# Antibody Fv variants against Escherichia coli NusB

Target, transcription antitermination protein NusB from Escherichia coli O81: MKPAARRRARECAVQALYSWQLSQNDIADVEYQFLAEQDVKDVDVLYFRELLAGVATNTAYLDGLMKPYLSRLLEELGQVEKAVLRIALYELSKRSDVPYKVAINEAIELAKSFGAEDSHKFVNGVLDKAAPVIRPNKK

Starting Fv, with heavy (H:) and light (L:) chains each numbered sequentially: VH: EVQLVQSGAEVKKPGESLKISCKGSGYTFTAYAIGWVRQMPGKGLEWMGIIFPENGYARYSPSFQGQVTISADKSITTAYLQWSSLKASDTAMYYCARPGRRFRLDYWGQGTLVTVSS VL: DIVMTQTPLSSPVTLGQPASISCRSSQSLLSLYGYNALSWLQQRPGQPPRLLIYDGSNRYSGVPDRFSGSGAGTDFTLKISRVEAEDVGVYYCMQSLEAPPTFGGGTKVEIK

Predicted complex (target, then binder):
Amino acid sequence: MKPAARRRARECAVQALYSWQLSQNDIADVEYQFLAEQDVKDVDVLYFRELLAGVATNTAYLDGLMKPYLSRLLEELGQVEKAVLRIALYELSKRSDVPYKVAINEAIELAKSFGAEDSHKFVNGVLDKAAPVIRPNKK
Amino acid sequence: EVQLVQSGAEVKKPGESLKISCKGSGYTFTAYAIGWVRQMPGKGLEWMGIIFPENGYARYSPSFQGQVTISADKSITTAYLQWSSLKASDTAMYYCARPGRRFRLDYWGQGTLVTVSS
Amino acid sequence: DIVMTQTPLSSPVTLGQPASISCRSSQSLLSLYGYNALSWLQQRPGQPPRLLIYDGSNRYSGVPDRFSGSGAGTDFTLKISRVEAEDVGVYYCMQSLEAPPTFGGGTKVEIK
């Protein structure tokens, strides 16, 4: 699959997870509505669906991976930062085909694109600590 | 208590316009989509399209794209199905339905029979 | 679009005897969330469709327990354990895994 299409899938996943985190709606309904409302011609739709399902069905596990390294309560994270970290930790822990450096770099770029001015620094700080624990070989 | 009440039967000639309605009550109208289903005489069910009343966004099945307009007026909790120029092949029963969680079609309107003949 | 194929087209049944309706999809309906995105609808003569079964096997509220759904992936079955006069009508399977949702062609259940 094309790298640009996977990047767009991650961008779509941040937006859909943002909505899911705020709305209390079932993730399958969030997914359906997002795909109905958005032009996804250049998006890896299968990968987008995998990211949503991977995060939504493993949320407690993924949150547990980041909690030791948060400077504030999980509930105090911005919704973009939370979504970006959940995607990155899913890729690092569950997608061995996604290289270590790619998962981290894509998370930083998502935080730059969708987060507040300093969100990418926060995301990078958390992943610098969590990622080596998840993948000690850094591959 | 959830109800979808559709407008009455229509008898039309080819070339005429038509707008039929589906009024939702007993629930928060903007919290759910409304879908439209066609049933031609003696035939099965066909999904035509769906509208999300909160933002007015509609999406159509490919065979209905450009053939009808789906719209909603959230101030009166009503969805619409509209033709600019009817054809005899538009003769059918038309249902509205409200998808619930995971697209469960648990609520349906009573149907609107549209007859288009010379 | 996912193609839904129902058999039989017509199922004449003696009152009190079972009926069985098959639905096959052109691709697996198992969602990434672990449920099968398959519903069964009943349409009695002159009435709108009504939901009987969702997620392949779960009876909707108010549906008698003589109706049961089974199957997974691409093959699904609706069973009526003891057909009653009120069960006359057309039964449809519907997939909701991918937009647009699509219906099977219908199976007419009638009393012989």

All structures and effects on binding described here are computed by a prediction model, and none is measured in the laboratory.

## Design 1: H:Y57R, H:R102H, L:Y33L

Combining Y to R at position H:57, R to H at position H:102 and Y to L at position L:33 sends computed binding far below the start. Originally, H:Y57 lies against target A36 and E37, H:R102 forms a salt bridge with target D26, and L:Y33 covers target I27, A28 and A53 while hydrogen bonding to E31. The variant cannot be placed reliably, so its contacts are unknown and no single mutation can be blamed.

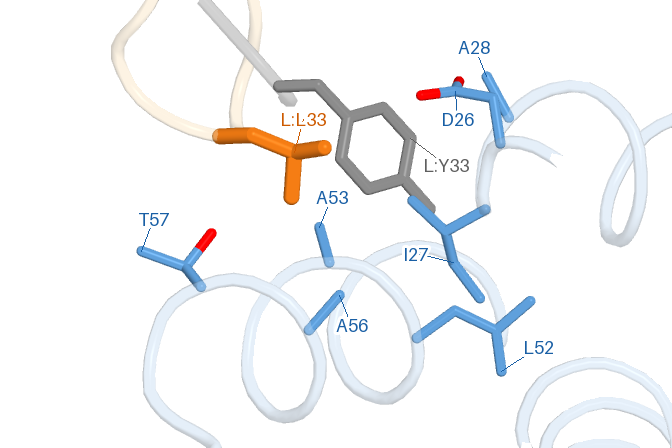
Y to L at position L:33 near target I27, A28 and A53, with the old side chain gray, the new one orange and target residues blue. Dashes in these pictures mark polar contacts in a single prediction; some don't hold up in repeat predictions, and the text doesn't count them.

## Design 2: H:Y57V, L:Y60F, L:A99P

With Y to V at position H:57, Y to F at position L:60 and A to P at position L:99, the design far outperforms the start in silico. In CDR-L3, proline extends alanine's contact with target Y32 to L35 and A36, plausibly fitting this helix while stiffening the loop. H:V57 keeps target E37 but gives up the packing and backbone hydrogen bond at A36. L:60 has no stable contact either way. The contributions are not separated here, and all three mutations are carried forward.

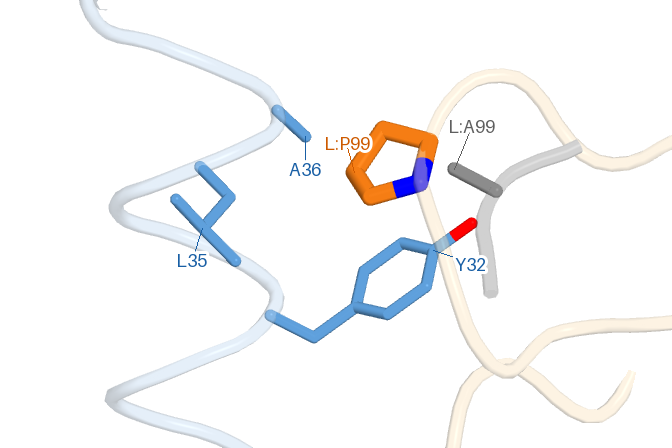
A to P at position L:99 beside target Y32, L35 and A36.

## Design 3: L:P101E

Changing P to E at position L:101 leaves computed binding about level with the best design so far. Proline only grazes target Y32, whereas glutamate rests against it and forms a hydrogen bond. Meanwhile, H:F52 and H:R59 lose contact with target E37 and gain it with Y32 and A36, respectively, so gains and losses may cancel. The mutation is not kept.

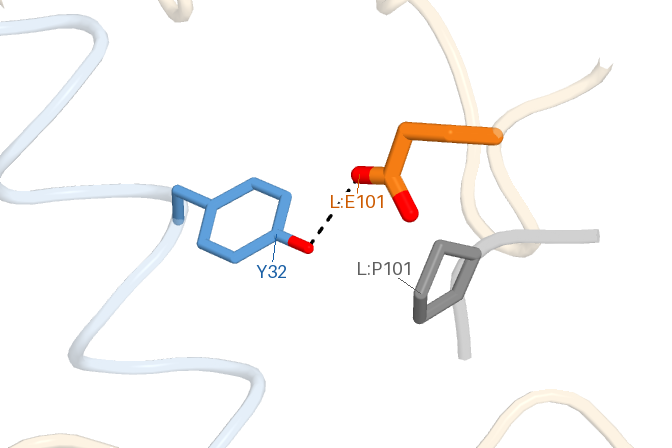
P to E at position L:101 beside target Y32.

## Design 4: H:F52Y, H:N55D, L:Y35V

The combination of F to Y at position H:52, N to D at position H:55 and Y to V at position L:35 is computed to be strongly unfavorable. The ring at H:52 still covers target Q33, A36 and E37. However, H:D55 replaces a hydrogen bond to target E37 with a nearby like charge, and L:V35 loses the contact with target A28. Repulsion and lost packing are both plausible causes, and design 2 is retained.

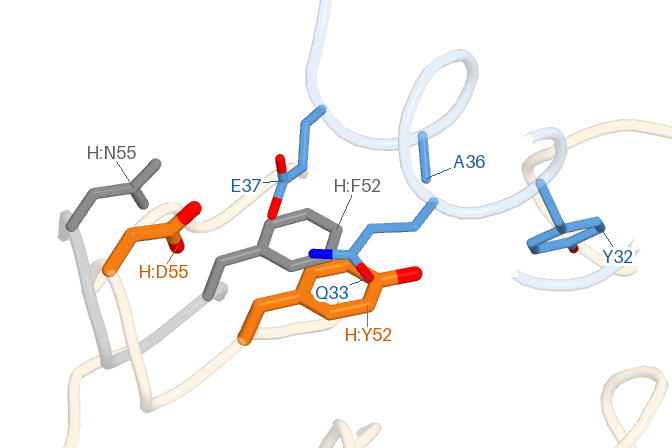
F to Y at position H:52 and N to D at position H:55 near target Q33, A36 and E37.

## Design 5: L:L32Y

Computed binding goes down with L to Y at position L:32, which is not adopted. This CDR-L1 leucine sits against target R49 and A53. Tyrosine keeps both and adds E50, while L:E98 gains a salt bridge to target R49. These additional contacts do not explain the decline, although the site may accommodate an aliphatic side chain more easily than a bulky ring.

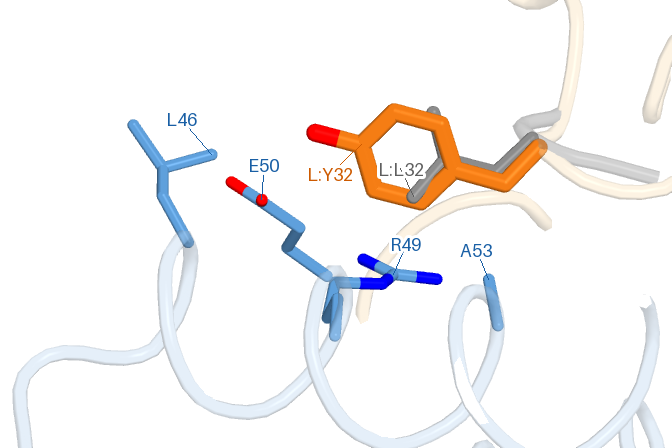
L to Y at position L:32 near target R49, E50 and A53.

## Design 6: L:Y33S

The design with Y to S at position L:33 underperforms in silico by a wide margin. Tyrosine spans target I27, A28, A53 and T57 and hydrogen bonds to E31, while serine merely brushes I27 and A28. Serine also has a hydroxyl, but apparently lacks the reach to make that bond and the surface to cover the largely nonpolar patch. This single mutation isolates the importance of L:Y33, which stays.

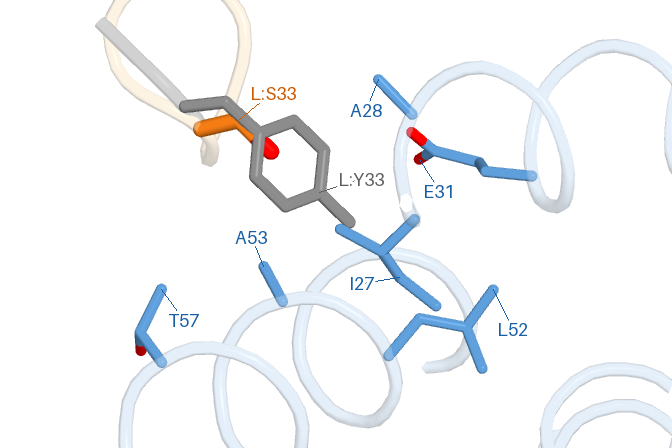
Y to S at position L:33 among target I27, A28, E31, A53 and T57.

## Design 7: H:N55K, L:P99S, L:P101N

Together, N to K at position H:55, P to S at position L:99 and P to N at position L:101 are computed to be neutral. H:K55 loses the hydrogen bond to target E37, and L:S99 keeps target Y32 but releases L35 and A36. New hydrogen bonds may compensate, from L:N101 to target Y32 and from H:R59 to the backbone of target L35 and A36. Design 2 remains the best design so far.

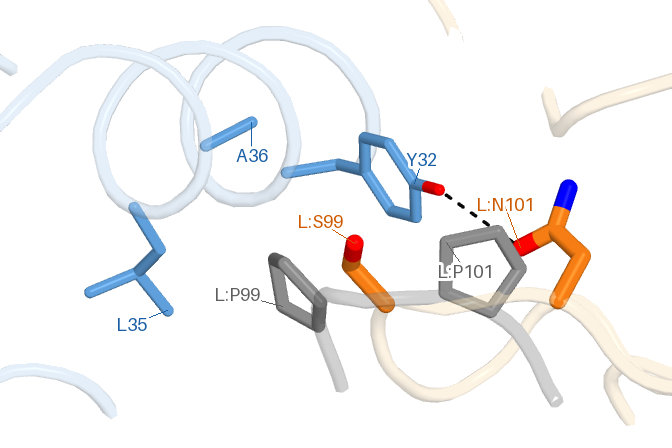
P to S at position L:99 and P to N at position L:101 near target Y32, L35 and A36.

## Design 8: H:R102N

Mutating R to N at position H:102 is computed to be unfavorable. Both residues hydrogen bond to target D29 through the CDR-H3 backbone, so that bond does not explain the difference. Removing a positive charge near target D26 and D29 may weaken electrostatic attraction, and L:Y33 also loses contact with target T57. Arginine is retained.

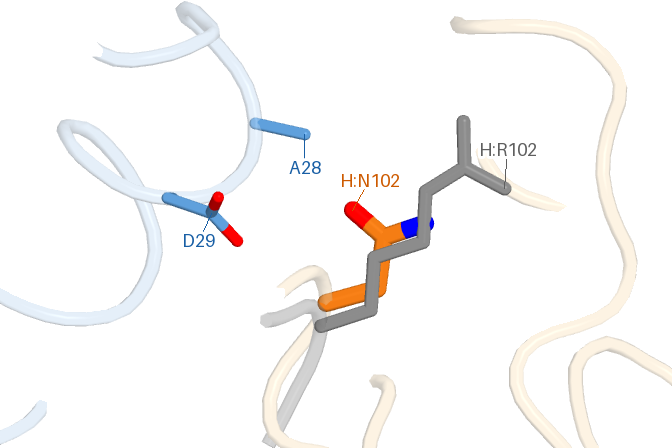
R to N at position H:102 beside target A28 and D29.

## Design 9: L:P99L

With P to L at position L:99, computed binding goes down sharply. Leucine still meets target Y32 and A36 but no longer L35. Elsewhere, despite some new contacts, H:F52 loses target Q33 and H:N55 loses its hydrogen bond to target E37. Since the design containing serine here holds level, leucine's bulk is a likelier cause than the absence of proline alone. Proline stays.

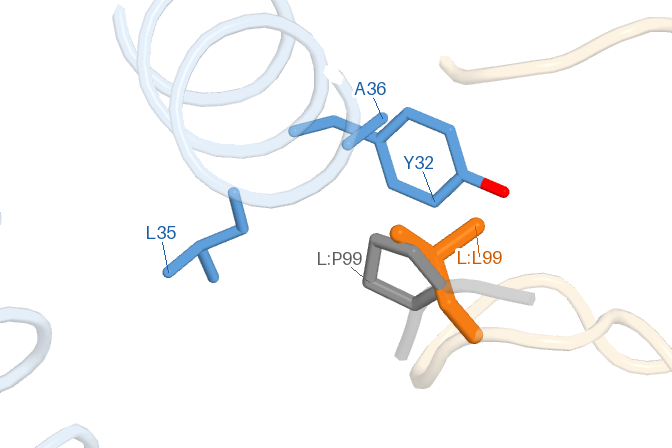
P to L at position L:99 beside target Y32, L35 and A36.

## Design 10: H:Y32K, H:P99H, L:P101R

A design carrying Y to K at position H:32, P to H at position H:99 and P to R at position L:101 greatly underperforms in silico. Neither heavy chain position has a stable target contact beforehand, and L:P101 only skims target Y32. No dependable arrangement of the new complex emerges. Replacing two prolines might reshape the loops, but the contacts cannot establish a cause, and the set is dropped.

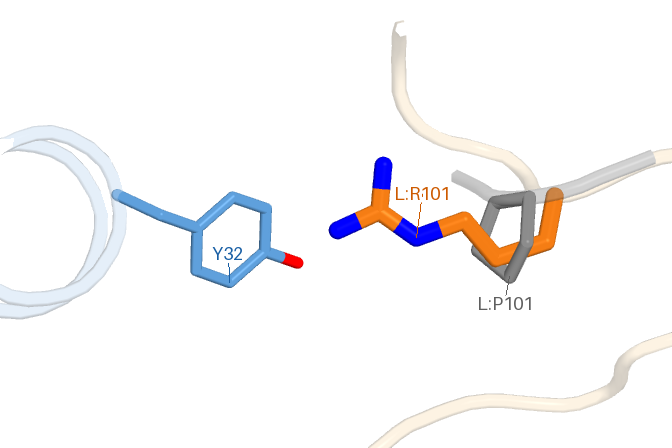
P to R at position L:101 near target Y32, with the old binder superimposed on the new pose.

## Design 11: L:Y35F, L:P99A, L:P101H

The set of Y to F at position L:35, P to A at position L:99 and P to H at position L:101 is computed to be highly unfavorable. L:F35 preserves the contact with target A28, and L:H101 stays marginal at target Y32. L:A99 loses target L35 and A36 and scarcely reaches Y32, while H:F52 exchanges target A36 and E37 for Y32. Thinner packing along this helix may be responsible. The set is not kept.

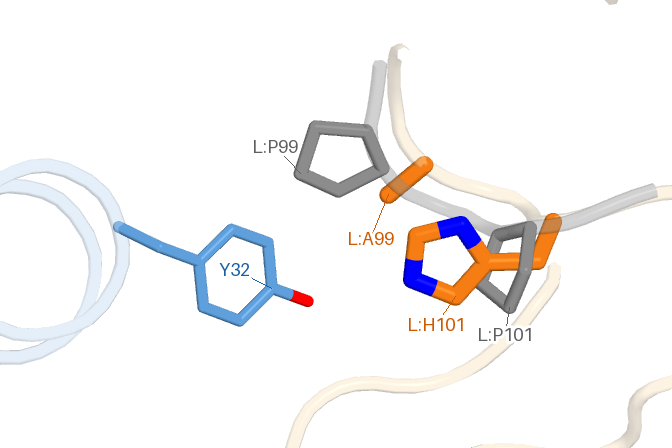
P to A at position L:99 and P to H at position L:101 near target Y32, with the old binder overlaid on the new pose.

## Design 12: H:N55K, L:Y35F, L:P101E

After N to K at position H:55, Y to F at position L:35 and P to E at position L:101, computed binding goes up slightly. L:E101 adds packing and a hydrogen bond at target Y32, and L:F35 holds target A28 without needing a hydroxyl. H:K55 trades a hydrogen bond to target E37 for glancing contact with E37 and Q38. Glutamate alone is neutral in design 3, so the gain cannot be assigned to it. All three mutations are carried forward.

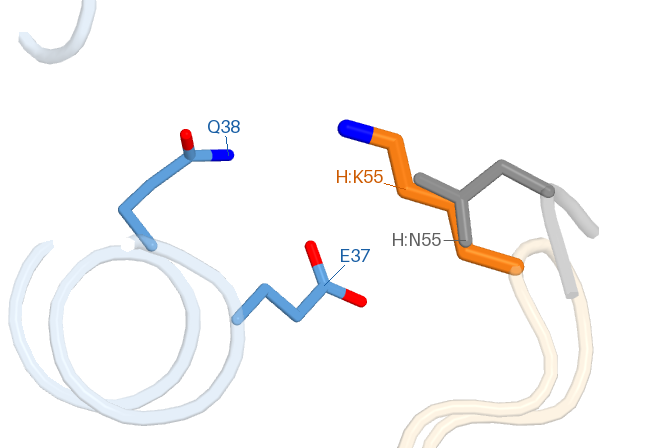
N to K at position H:55 beside target E37 and Q38.

## Design 13: L:F60Y

Reverting F to Y at position L:60 leaves computed binding essentially unchanged from design 12. Neither ring at this CDR-L2 position makes a lasting target contact. This suggests that the gain in design 2 comes from H:V57, L:P99 or both. Phenylalanine remains in place.

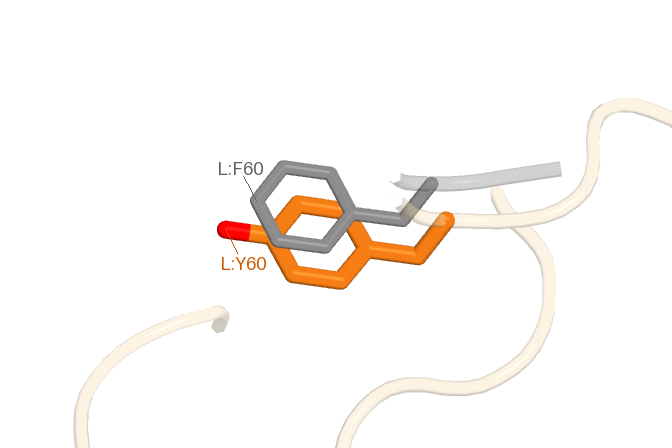
F to Y at position L:60, with no target residue close enough to draw.

## Design 14: H:K55R

The mutation K to R at position H:55 is computed to make little difference. Arginine turns lysine's marginal contact into a salt bridge with target E37, while L:Y33 loses packing against target E31. A new charge pair need not give a net benefit, perhaps because both groups must shed water and lose mobility to form it. Arginine is not adopted.

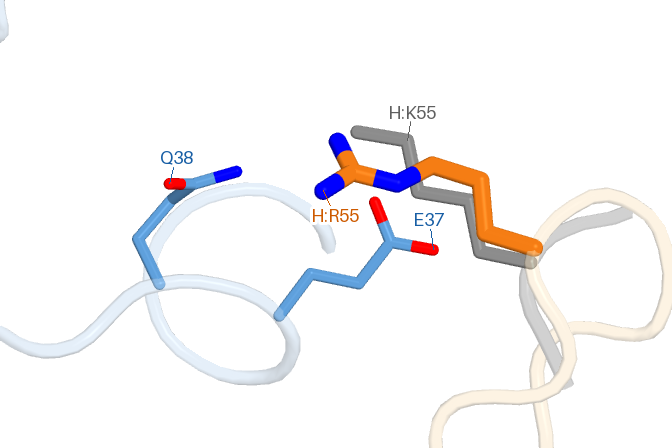
K to R at position H:55 beside target E37 and Q38.

## Design 15: H:P99A, H:R104S, L:E101H

With P to A at position H:99, R to S at position H:104 and E to H at position L:101, computed binding goes down steeply. Histidine keeps the hydrogen bond to target Y32 but loses the packing. The two CDR-H3 positions lack stable target contacts before and after, so any effect from them is probably indirect, through loop shape or charge. L:L32 also loses target A53, and the salt bridge from L:E98 to target R49 disappears. Design 12 is retained.

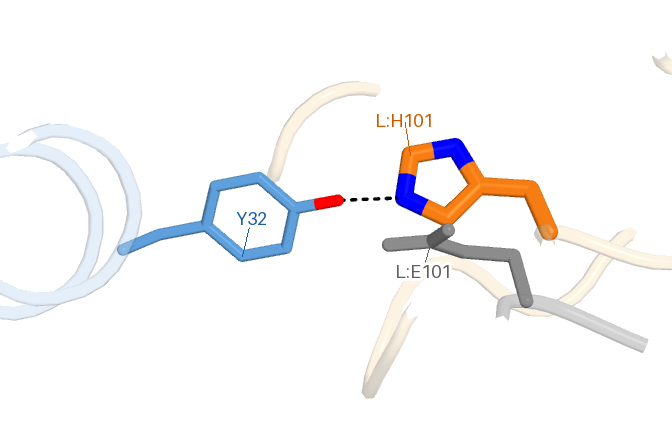
E to H at position L:101 beside target Y32.

## Design 16: H:F52T, H:V57I, L:Y33V

Introducing F to T at position H:52, V to I at position H:57 and Y to V at position L:33 is computed to be very unfavorable. Beforehand, H:F52 covers target Y32, Q33, A36 and E37, H:V57 meets target E37, and L:Y33 spans target I27, A28, E31 and A53. The new complex is too uncertain for contacts to be read. Two short, branched residues probably cannot replace two broad rings, consistent with design 6, and the set is discarded.

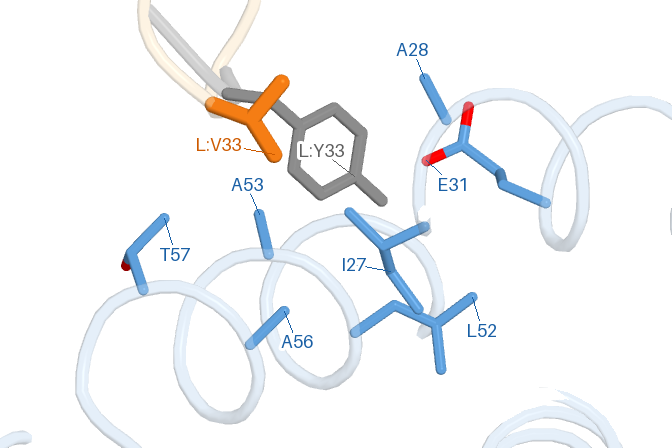
Y to V at position L:33 among target I27, A28, E31 and A53.

## Design 17: H:K55S, L:N36D, L:E101Q

The design with K to S at position H:55, N to D at position L:36 and E to Q at position L:101 roughly matches the best design so far in silico. H:S55 gains a hydrogen bond to target E37, whereas L:Q101 loses the bond and most of the contact with target Y32. L:36 has no persistent contact in either form. The changes may offset each other, and design 12 stands.

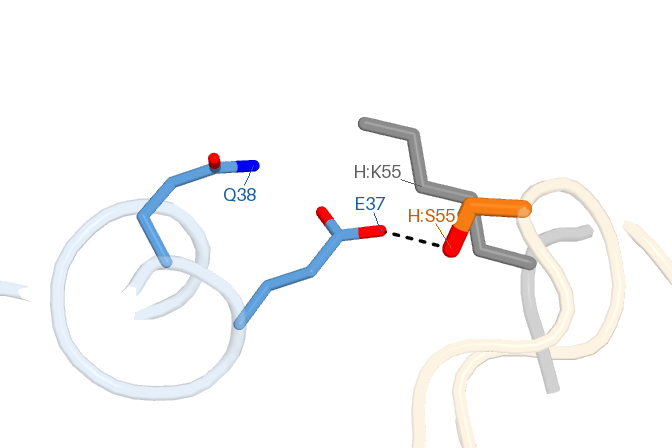
K to S at position H:55 beside target E37 and Q38.

## Design 18: H:F103Y, L:P99A, L:E101H

Combining F to Y at position H:103, P to A at position L:99 and E to H at position L:101 gives a design that severely underperforms in silico. All three positions keep their contacts with target Y32, and H:Y103 adds D29, so local contacts explain little. Losses elsewhere may matter, including packing of H:F52 with target Y32 and of L:Y33 with target E31. None of the mutations is kept.

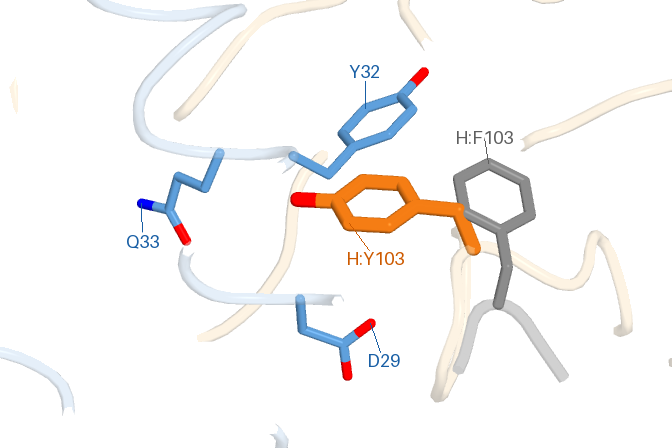
F to Y at position H:103 near target D29, Y32 and Q33.

## Design 19: H:K55S

On its own, K to S at position H:55 is computed to be slightly favorable and is kept. Where lysine only brushes target E37 and Q38, serine hydrogen bonds to E37, with no other contact changes. Given the neutral result for arginine, a short polar side chain may engage this glutamate at a smaller cost in mobility than a long, charged one.

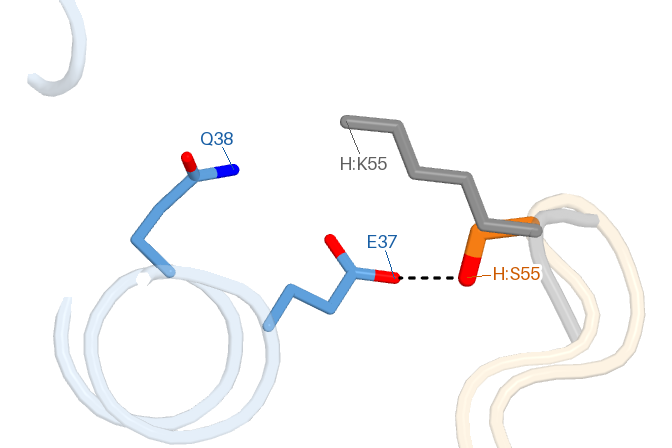
K to S at position H:55 near target E37 and Q38.

## The resulting Fv and the target's preferences

Design 19 is the best overall and far outperforms the start in silico. It differs from the start by carrying H:S55, H:V57, L:F35, L:F60, L:P99 and L:E101, and its interface is predicted with confidence.

Final sequence: VH: EVQLVQSGAEVKKPGESLKISCKGSGYTFTAYAIGWVRQMPGKGLEWMGIIFPESGVARYSPSFQGQVTISADKSITTAYLQWSSLKASDTAMYYCARPGRRFRLDYWGQGTLVTVSS VL: DIVMTQTPLSSPVTLGQPASISCRSSQSLLSLYGFNALSWLQQRPGQPPRLLIYDGSNRFSGVPDRFSGSGAGTDFTLKISRVEAEDVGVYYCMQSLEPPETFGGGTKVEIK

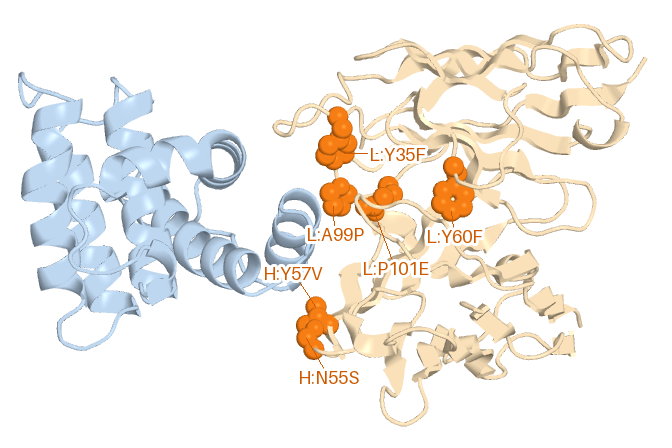
The final complex, with the target pale blue, the binder pale orange and side chains that differ from the start as orange spheres.

The predictions favor aromatic coverage of the NusB helices. The clearest case is L:Y33, which covers target I27, A28 and A53 and hydrogen bonds to E31. H:F52 spans target Y32, Q33, A36 and E37, H:F103 meets target Y32, and either F or Y at L:35 meets target A28, although these three positions are varied only in combinations. Compact L:P99 and H:V57 together accompany the largest predicted gain, and leucine is preferred to tyrosine at L:32.

Around this core, the modelled interface pairs H:R101 and H:R102 with target D26, L:E98 with target R49, and H:R59 with the backbone of target A36. Serine at H:55 has a slight edge over lysine beside target E37. Glutamate at L:101 can hydrogen bond to target Y32, though it brings no predicted gain alone.

The predictions disfavor shrinking L:Y33, placing leucine at L:99 and replacing H:R102 with asparagine. With less certainty, because the mutations occur in groups, they also argue against an acid at H:55, histidine or arginine at L:101, and replacement of H:P99, even though that proline makes no stable contact with the target.